# Designing a minibinder against a fungal DUF866 domain protein

The target is a DUF866 domain protein from the sordariomyceta fungi, possibly just one domain of the full protein. The site is an acidic stretch of strands and loops with exposed aromatic side chains.

Target sequence: MYALTLTAELNGVTDLRPKDTAENPFWYTFTVQCTSCRETHGNPVSVSRFETNELSGSRGEANFVWKCKNCKRESSCSIKTAPKPYAQSEPPKQQTIIEFDCRGLEFTDFTPEGEWLADGIESNTKFEGIDLQEGEWYEYDEKANDEVSIKDLKWEIKRA

Starting 64-residue binder: NQEEREYEAMLAGMTLDEAFAEHRRRKEELKNLRGGKISRREMNRQRYYFMKAFFEFIRLKRAQ

Predicted structure:
């Protein structure tokens, strides 16, 4: 079991989380490595916790099924739980966002594509459409009459 | 580039109320583009203009 973790500086916002529902699935984008032959593949892959893909030989299903181009072994990944919101803290703490049950593959890098959500920490302003791909985000919280930000994002994939 | 320099010059001439309105206009534009078929490069370009308006507004607000 592996965890995608985040450490980030949140100013004026909390509960940073992907927009990840059955109606609007979030796609987690990773660089993948085969654990059998150790080949790292150049094209990133995307995994959704709402996808269902069959394993060969009628051996059940997973969210993501993948075949290594080098050694041809079939591998899989499943997400068992919904993502956890990242809570603001001072100093920033490493927190688990979501966990992966990977068999035959490892994820070696994460790209925060897609839409993220956060809430104003005192104002409860709902911030939607947050784009984290440039490593930072800024906005004015009109209810709080103050700027808010997310920055210094550090993503890590760890054994859980 | 010339467009970016002209925009920054326009922002530099704004009052606090004008800068507030401009950053809100840019925020709404980004929201409307979010579901569209624009490239990552073009989205980043529009985010650049939003950020310039945002930081000019914050600068003016703090100078009060």

All structures and binding effects here are computed, and none is measured. Residues numbered up to 64 belong to the binder, and those above 100 belong to the target.

The target's strands present Tyr138, Glu139, Tyr140, Asn145, Asp146 and Glu147, while its loops supply Gly129, Asp131, Gln133, Glu134, Glu136 and Glu142. The starting binder meets this surface with helices 2 and 3. Each variant is built on and compared with the parent, meaning the best design so far.

## Helix 2 and the middle of helix 3

The replacement p.Arg24Gln, in helix 2, is predicted to bind worse. Arg24 forms a salt bridge with the target's Glu142, whereas the variant has no reliable modelled pose. Glutamine can donate hydrogen bonds but is uncharged, so the lost attraction is a plausible cause.

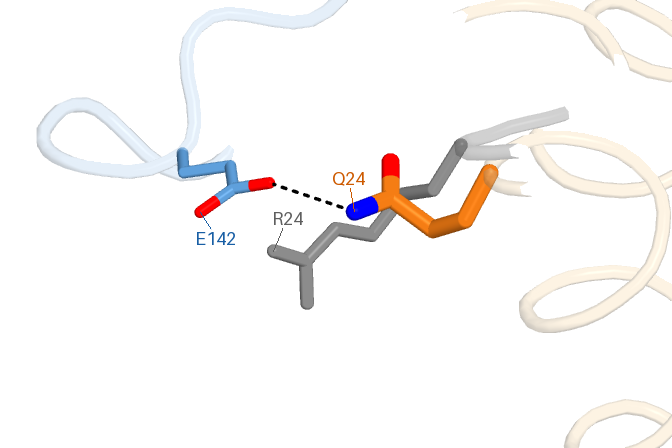
The p.Arg24Gln replacement near Glu142, with the old side chain gray, the new one orange and target residues blue. In every panel, a dashed line is a polar contact in that particular model; the text counts only contacts that most of the models share.

Combining p.Arg34Glu in helix 2 with p.Phe57Tyr in helix 3 is predicted to be harmful. In the parent, Arg34 rests against Gly129 and Phe57 against Tyr140, but the variant's placement is uncertain. An added carboxylate may be repelled by this acidic surface, although the two effects cannot be separated.

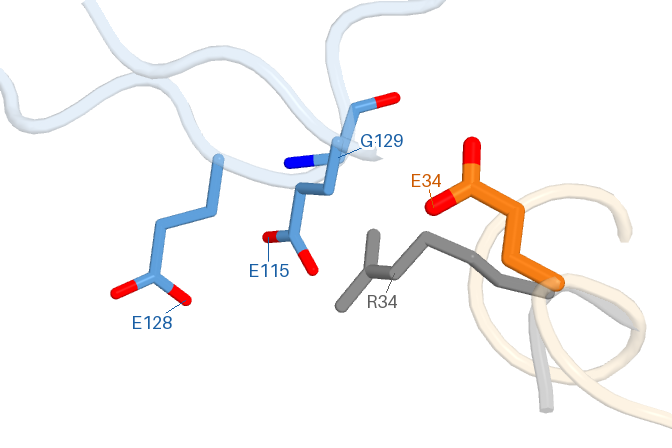
The p.Arg34Glu replacement, overlaid on the parent's pose, near Glu115, Glu128 and Gly129.

A variant carrying p.Leu30Ile and p.Arg47Tyr is predicted to bind better, and it becomes the parent. Position 30 in helix 2 has no consistent target contact with either side chain. In helix 3, Arg47 only grazes Trp137, while Tyr47 lies against Glu134 and Glu136 and hydrogen-bonds to the latter. That makes tyrosine the likelier contributor, though it is not tested alone here.

Other contacts shift too. Arg24 switches from Glu142 to Glu139, Lys27 trades packing on Glu139 for a hydrogen bond to the Tyr138 backbone, Arg34 reaches Asp131, and Phe20 leaves Tyr140.

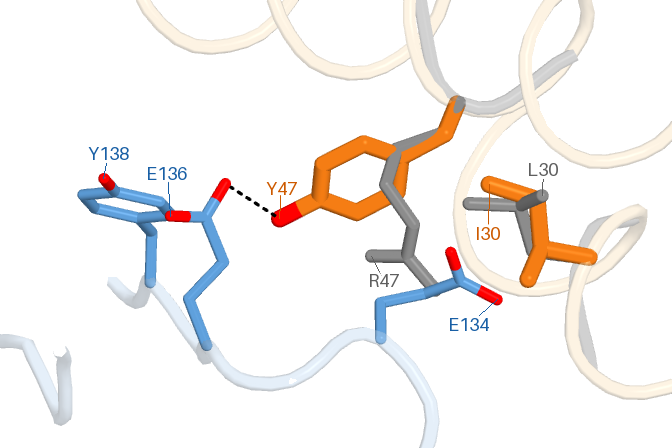
The p.Arg47Tyr and p.Leu30Ile replacements, with the old binder overlaid on the new pose and Glu134, Glu136 and Tyr138 drawn.

Reversing a charge with p.Arg24Glu is predicted to be strongly deleterious. The parent's arginine pairs with Glu139, and the variant cannot be placed with confidence. Setting one carboxylate opposite another probably turns attraction into repulsion.

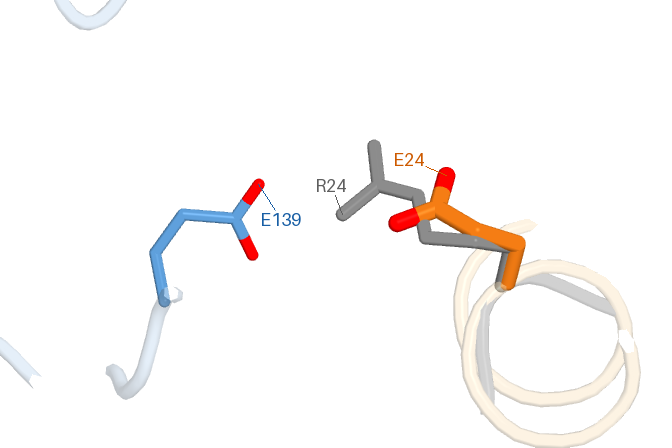
The p.Arg24Glu replacement, overlaid on the parent's pose, beside Glu139.

With p.His23Phe, also in helix 2, the design is predicted to bind much better, and this replacement is carried forward. His23 has no steady contact with the target, and Phe23 only brushes Glu139 and Tyr140. Such light contact does not explain so large a gain. The more hydrophobic ring might fill the edge of the interface or steady the binder's helices.

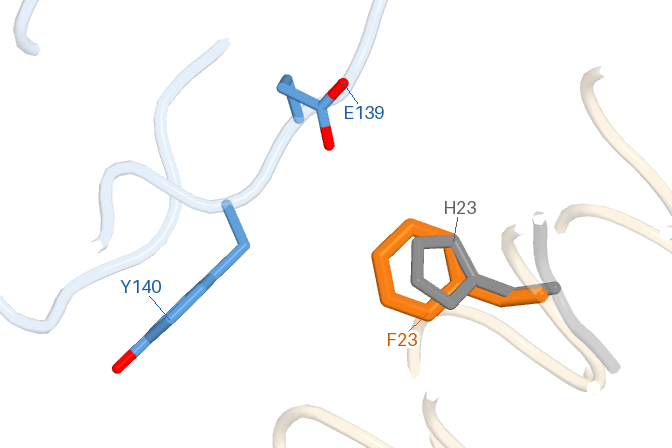
The p.His23Phe replacement next to Glu139 and Tyr140.

On this new parent, p.Arg24Gln is predicted to bind far worse. The salt bridge with Glu139 dwindles to a glancing contact, and Lys27 loses its hydrogen bond to the Tyr138 backbone. Taken together, the replacements at position 24 suggest that its positive charge matters and may help hold the neighboring lysine in place.

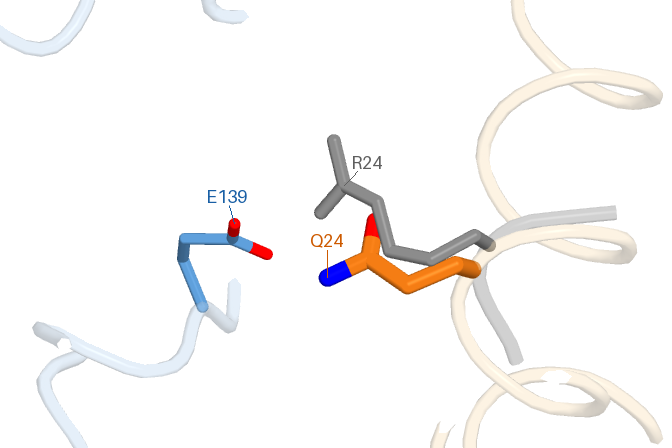
The p.Arg24Gln replacement beside Glu139.

## The surface from Glu134 to Glu147

The helix 3 replacement p.Tyr47Lys is predicted to be very harmful. Lysine forms a salt bridge with Glu134 and a hydrogen bond to its backbone, but gives up the tyrosine's contacts with Glu136. Elsewhere, Phe50 gains Tyr138 and Ile58 gains Tyr140, while Arg34 loses Asp131 and Phe55 loses Tyr138. Even between acidic residues, a ring spanning both glutamates appears more useful than a positive charge engaging one.

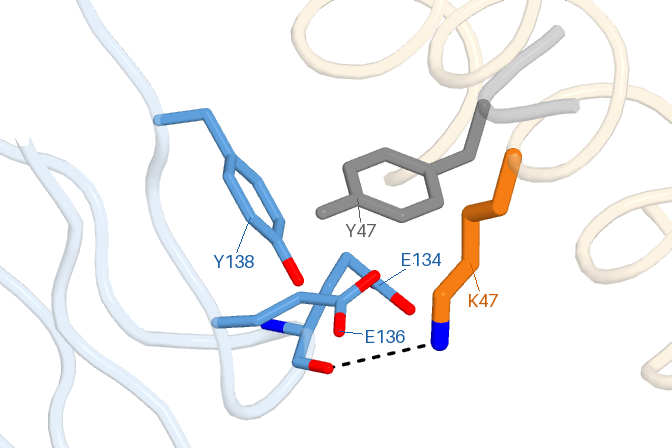
The p.Tyr47Lys replacement among Glu134, Glu136 and Tyr138.

Together, p.Ile58Leu and p.Arg62Lys, near the end of helix 3, are predicted to bind much worse. Ile58 packs against Glu147, and Arg62 forms salt bridges with Asp146 and Glu147. The variant yields no dependable pose. Both changes look conservative, but leucine branches differently and lysine lacks arginine's broad guanidinium group, so either could spoil the fit.

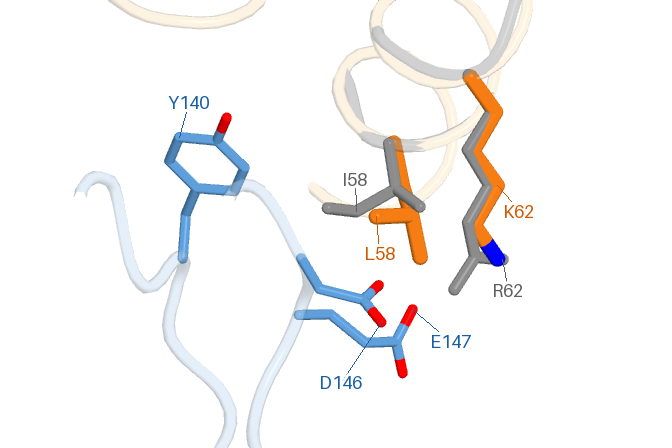
The p.Ile58Leu and p.Arg62Lys replacements, overlaid on the parent's pose, near Tyr140, Asp146 and Glu147.

Back in helix 2, p.Lys27Trp is predicted to be highly deleterious. Lys27 both hydrogen-bonds to the Tyr138 backbone and pairs with Glu139, and the variant's binding mode is unresolved. A bulky, neutral indole cannot make that salt bridge and may crowd the strand.

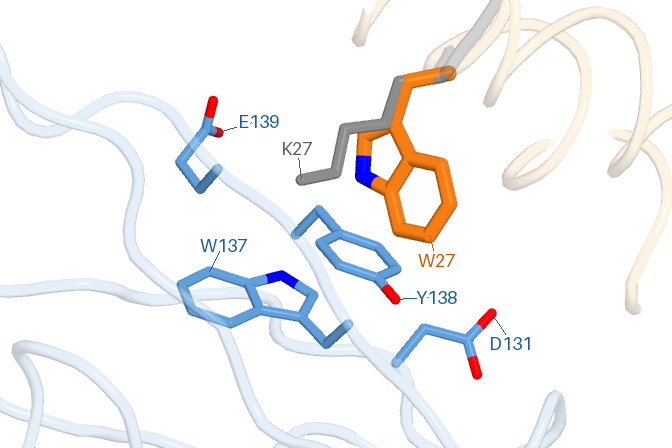
The p.Lys27Trp replacement, overlaid on the parent's pose, near Asp131, Trp137, Tyr138 and Glu139.

The pair p.Tyr47Met and p.Phe57Tyr is predicted to bind far worse. Met47 still lies against Glu134 and Glu136 but loses the hydrogen bond, and Tyr57 retains the contact with Tyr140. Arg34 leaves Asp131. New contacts from Met43 to Glu134, Ile58 to Tyr140 and Lys61 to Glu142 do not compensate. The missing hydroxyl at position 47 is a reasonable suspect, though the added one at 57 may also contribute.

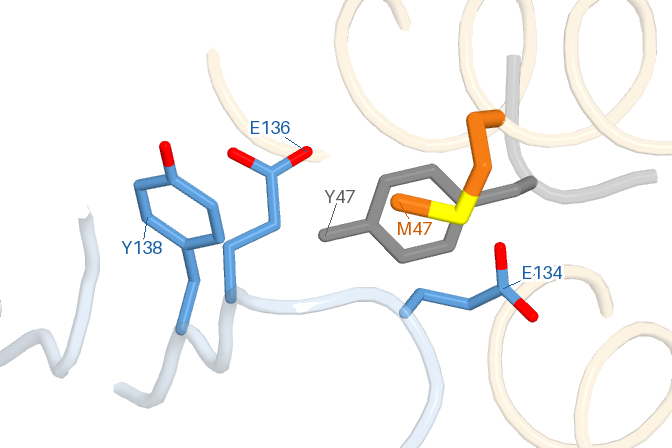
The p.Tyr47Met replacement near Glu134, Glu136 and Tyr138.

Removing two rings from helix 3 with p.Phe54Ala and p.Phe55Met is predicted to do great harm. Phe54 covers Tyr138, Glu139 and Glu147, and Phe55 also touches Tyr138. No trustworthy pose emerges for the variant. Alanine would probably leave a gap in the middle of the interface, but its effect is not isolated.

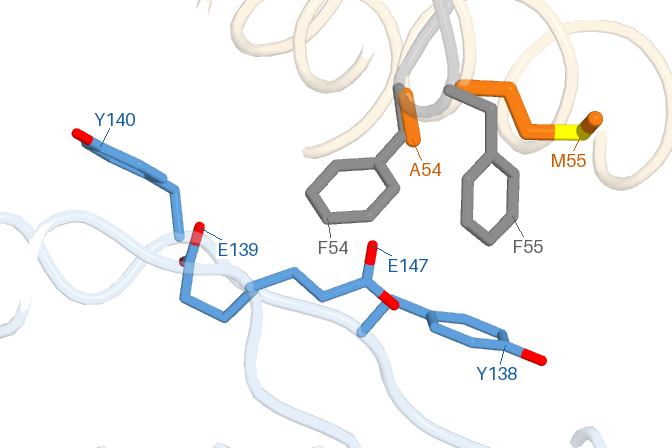
The p.Phe54Ala and p.Phe55Met replacements, overlaid on the parent's pose, near Tyr138, Glu139, Tyr140 and Glu147.

## The C-terminal end of helix 3

Although it keeps the charge, p.Lys61Arg is predicted to bind much worse. Lys61 lies against Tyr140, whereas Arg61 hydrogen-bonds to Tyr140 and Asn145 instead. Those bonds do not account for the decline. Perhaps the lysine's packing against the ring is worth more than polar contacts that must compete with water.

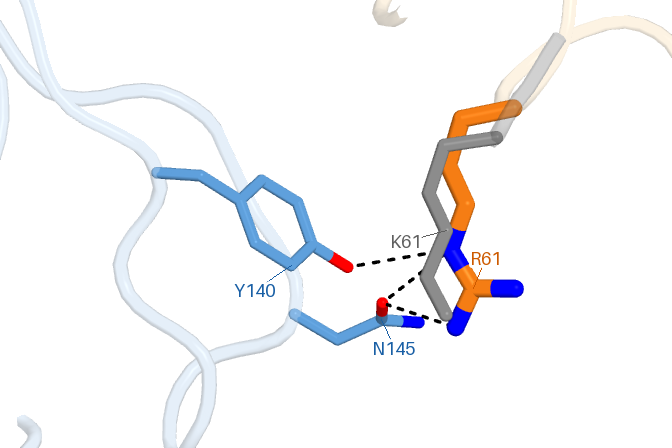
The p.Lys61Arg replacement beside Tyr140 and Asn145.

One position along, p.Arg62His is predicted to be severely deleterious. The salt bridges with Asp146 and Glu147 disappear, and histidine makes no lasting target contact. Being shorter and mostly uncharged at neutral pH, it probably lacks both the reach and the attraction needed here.

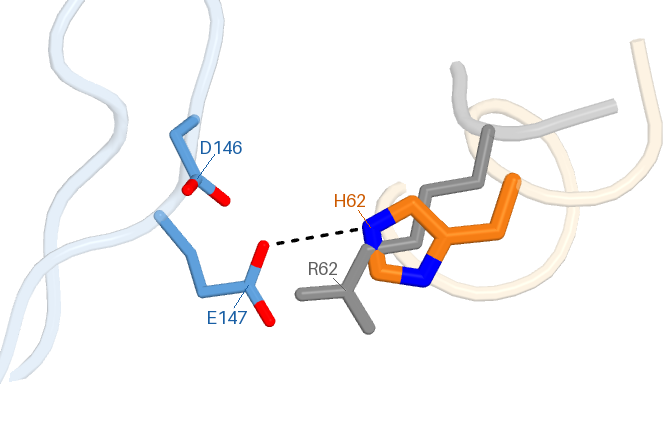
The p.Arg62His replacement near Asp146 and Glu147.

A variant with p.Lys61Leu is predicted to bind far worse. Where the parent sets its lysine against Tyr140, this variant has no well-defined pose. Since neither arginine's charge nor leucine's hydrophobicity suffices, the position seems to favor lysine's combination of a slender chain and a charged tip.

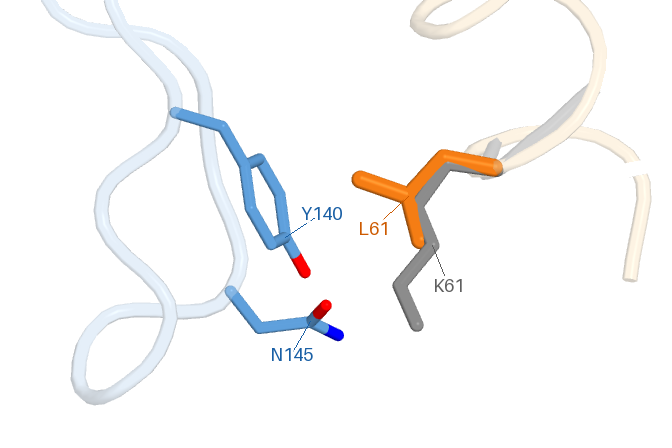
The p.Lys61Leu replacement, overlaid on the parent's pose, near Tyr140 and Asn145.

## Contacts with the Glu134 loop and the tyrosine strand

Pairing p.Arg40Gln with p.Tyr47Met, both in helix 3, is predicted to be harmful. The salt bridge from Arg40 to Glu134 becomes a hydrogen bond from glutamine. Met47 touches Glu134 but not Glu136, and Arg34 picks up packing on Glu134. Either replacement could be responsible, although the decline fits the other variants that remove Tyr47.

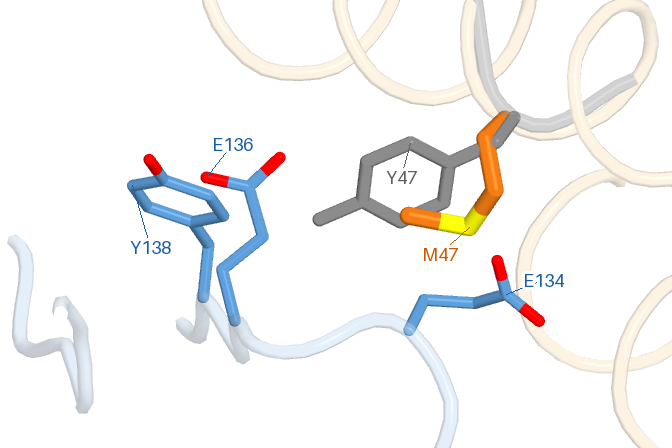
The p.Tyr47Met replacement, with Glu134, Glu136 and Tyr138 drawn.

The combination of p.Lys27Arg and p.Phe57Trp is predicted to bind much worse. Arg27 keeps the bonds to the Tyr138 backbone and Glu139, and Trp57 still meets Tyr140. However, Phe54 and Ile58 both lose Glu147, with Ile58 turning to Tyr140. One or both of the larger side chains may shift helix 3 away from Glu147.

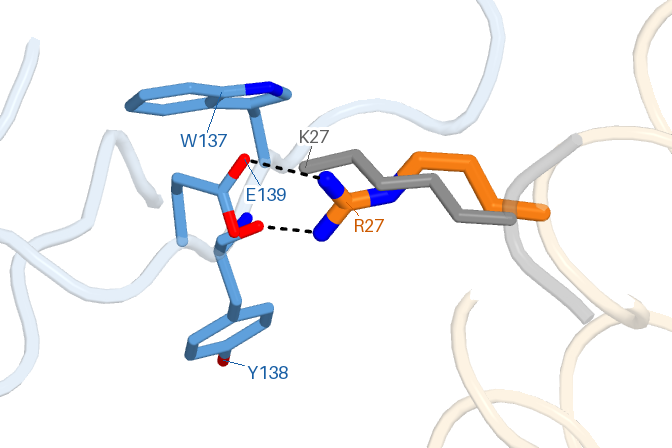
The p.Lys27Arg replacement beside Trp137, Tyr138 and Glu139.

In helix 3, p.Phe55Glu is predicted to be beneficial, and this variant becomes the parent. Phe55 packs against Tyr138, while Glu55 has no regular target contact. In helix 2, Lys31 gains a hydrogen bond to the Gly129 backbone and packs against Asp131, a contact that Arg34 loses. The ring is evidently dispensable in the model, and the gain may come indirectly from a small adjustment of the pose.

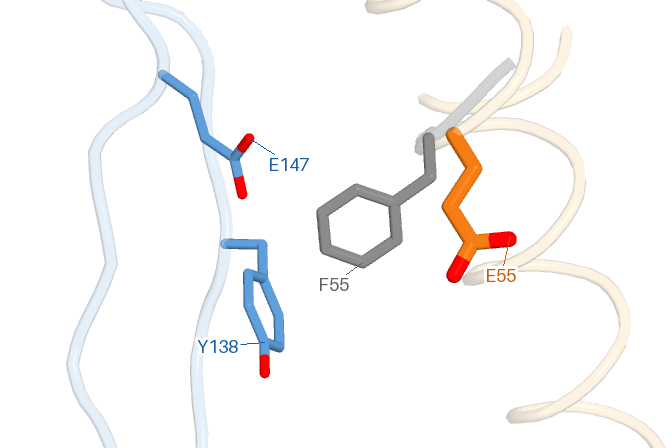
The p.Phe55Glu replacement near Tyr138 and Glu147.

With p.Phe54Tyr and p.Phe57Ile, the design is predicted to bind worse. Tyr54 keeps the packing on Tyr138 and Glu139 and adds hydrogen bonds to the Glu139 backbone and to Glu147, which Phe54 simply lies against. Ile57 loses steady contact with Tyr140, although Phe20 returns to it. The lost ring at 57 or the cost of burying a hydroxyl at 54 could outweigh the new bonds.

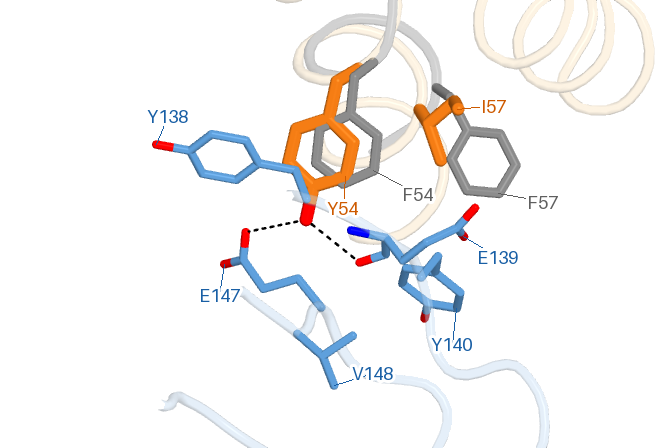
The p.Phe54Tyr and p.Phe57Ile replacements near Tyr138, Glu139, Tyr140 and Glu147.

## What this target wants from a binder

The best design carries p.His23Phe, p.Leu30Ile, p.Arg47Tyr and p.Phe55Glu. It is predicted to bind far better than the starting binder, and its interface is modelled with confidence.

Final sequence: NQEEREYEAMLAGMTLDEAFAEFRRRKEEIKNLRGGKISRREMNRQYYYFMKAFEEFIRLKRAQ

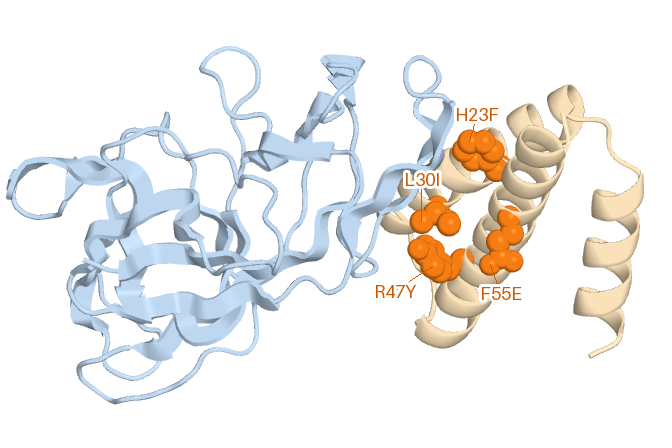
The final complex, with the target pale blue, the binder pale orange and side chains that differ from the start shown as orange spheres.

The predictions favor positive side chains placed to meet particular carboxylates. Arg24 and Lys27 pair with Glu139, with Lys27 also bonding to the Tyr138 backbone, and Arg62 pairs with Glu147. In the final model, Arg34 forms salt bridges with Asp131 and Glu134, Arg40 also pairs with Glu134, and Lys31 reaches Gly129 and Asp131. Single replacements support positions 24, 27 and 62 most directly.

Between these charges, the predictions favor close packing: Met51 and Phe54 on Tyr138, and Phe57 and specifically lysine at 61 on Tyr140. The phenylalanines at 54 and 57 are changed only in pairs, so their individual importance is less certain. Position 47 prefers tyrosine, which spans Glu134 and Glu136 and hydrogen-bonds to Glu136. At the margins, phenylalanine suits position 23, and glutamate is preferred over phenylalanine at 55.

The changes to avoid, on these predictions, are neutralizing or reversing the charges that face Glu139 and Glu147, removing Tyr47, and treating lysine and arginine as interchangeable. An extra salt bridge or hydrogen bond is not enough to improve predicted binding when it comes at the expense of an existing fit.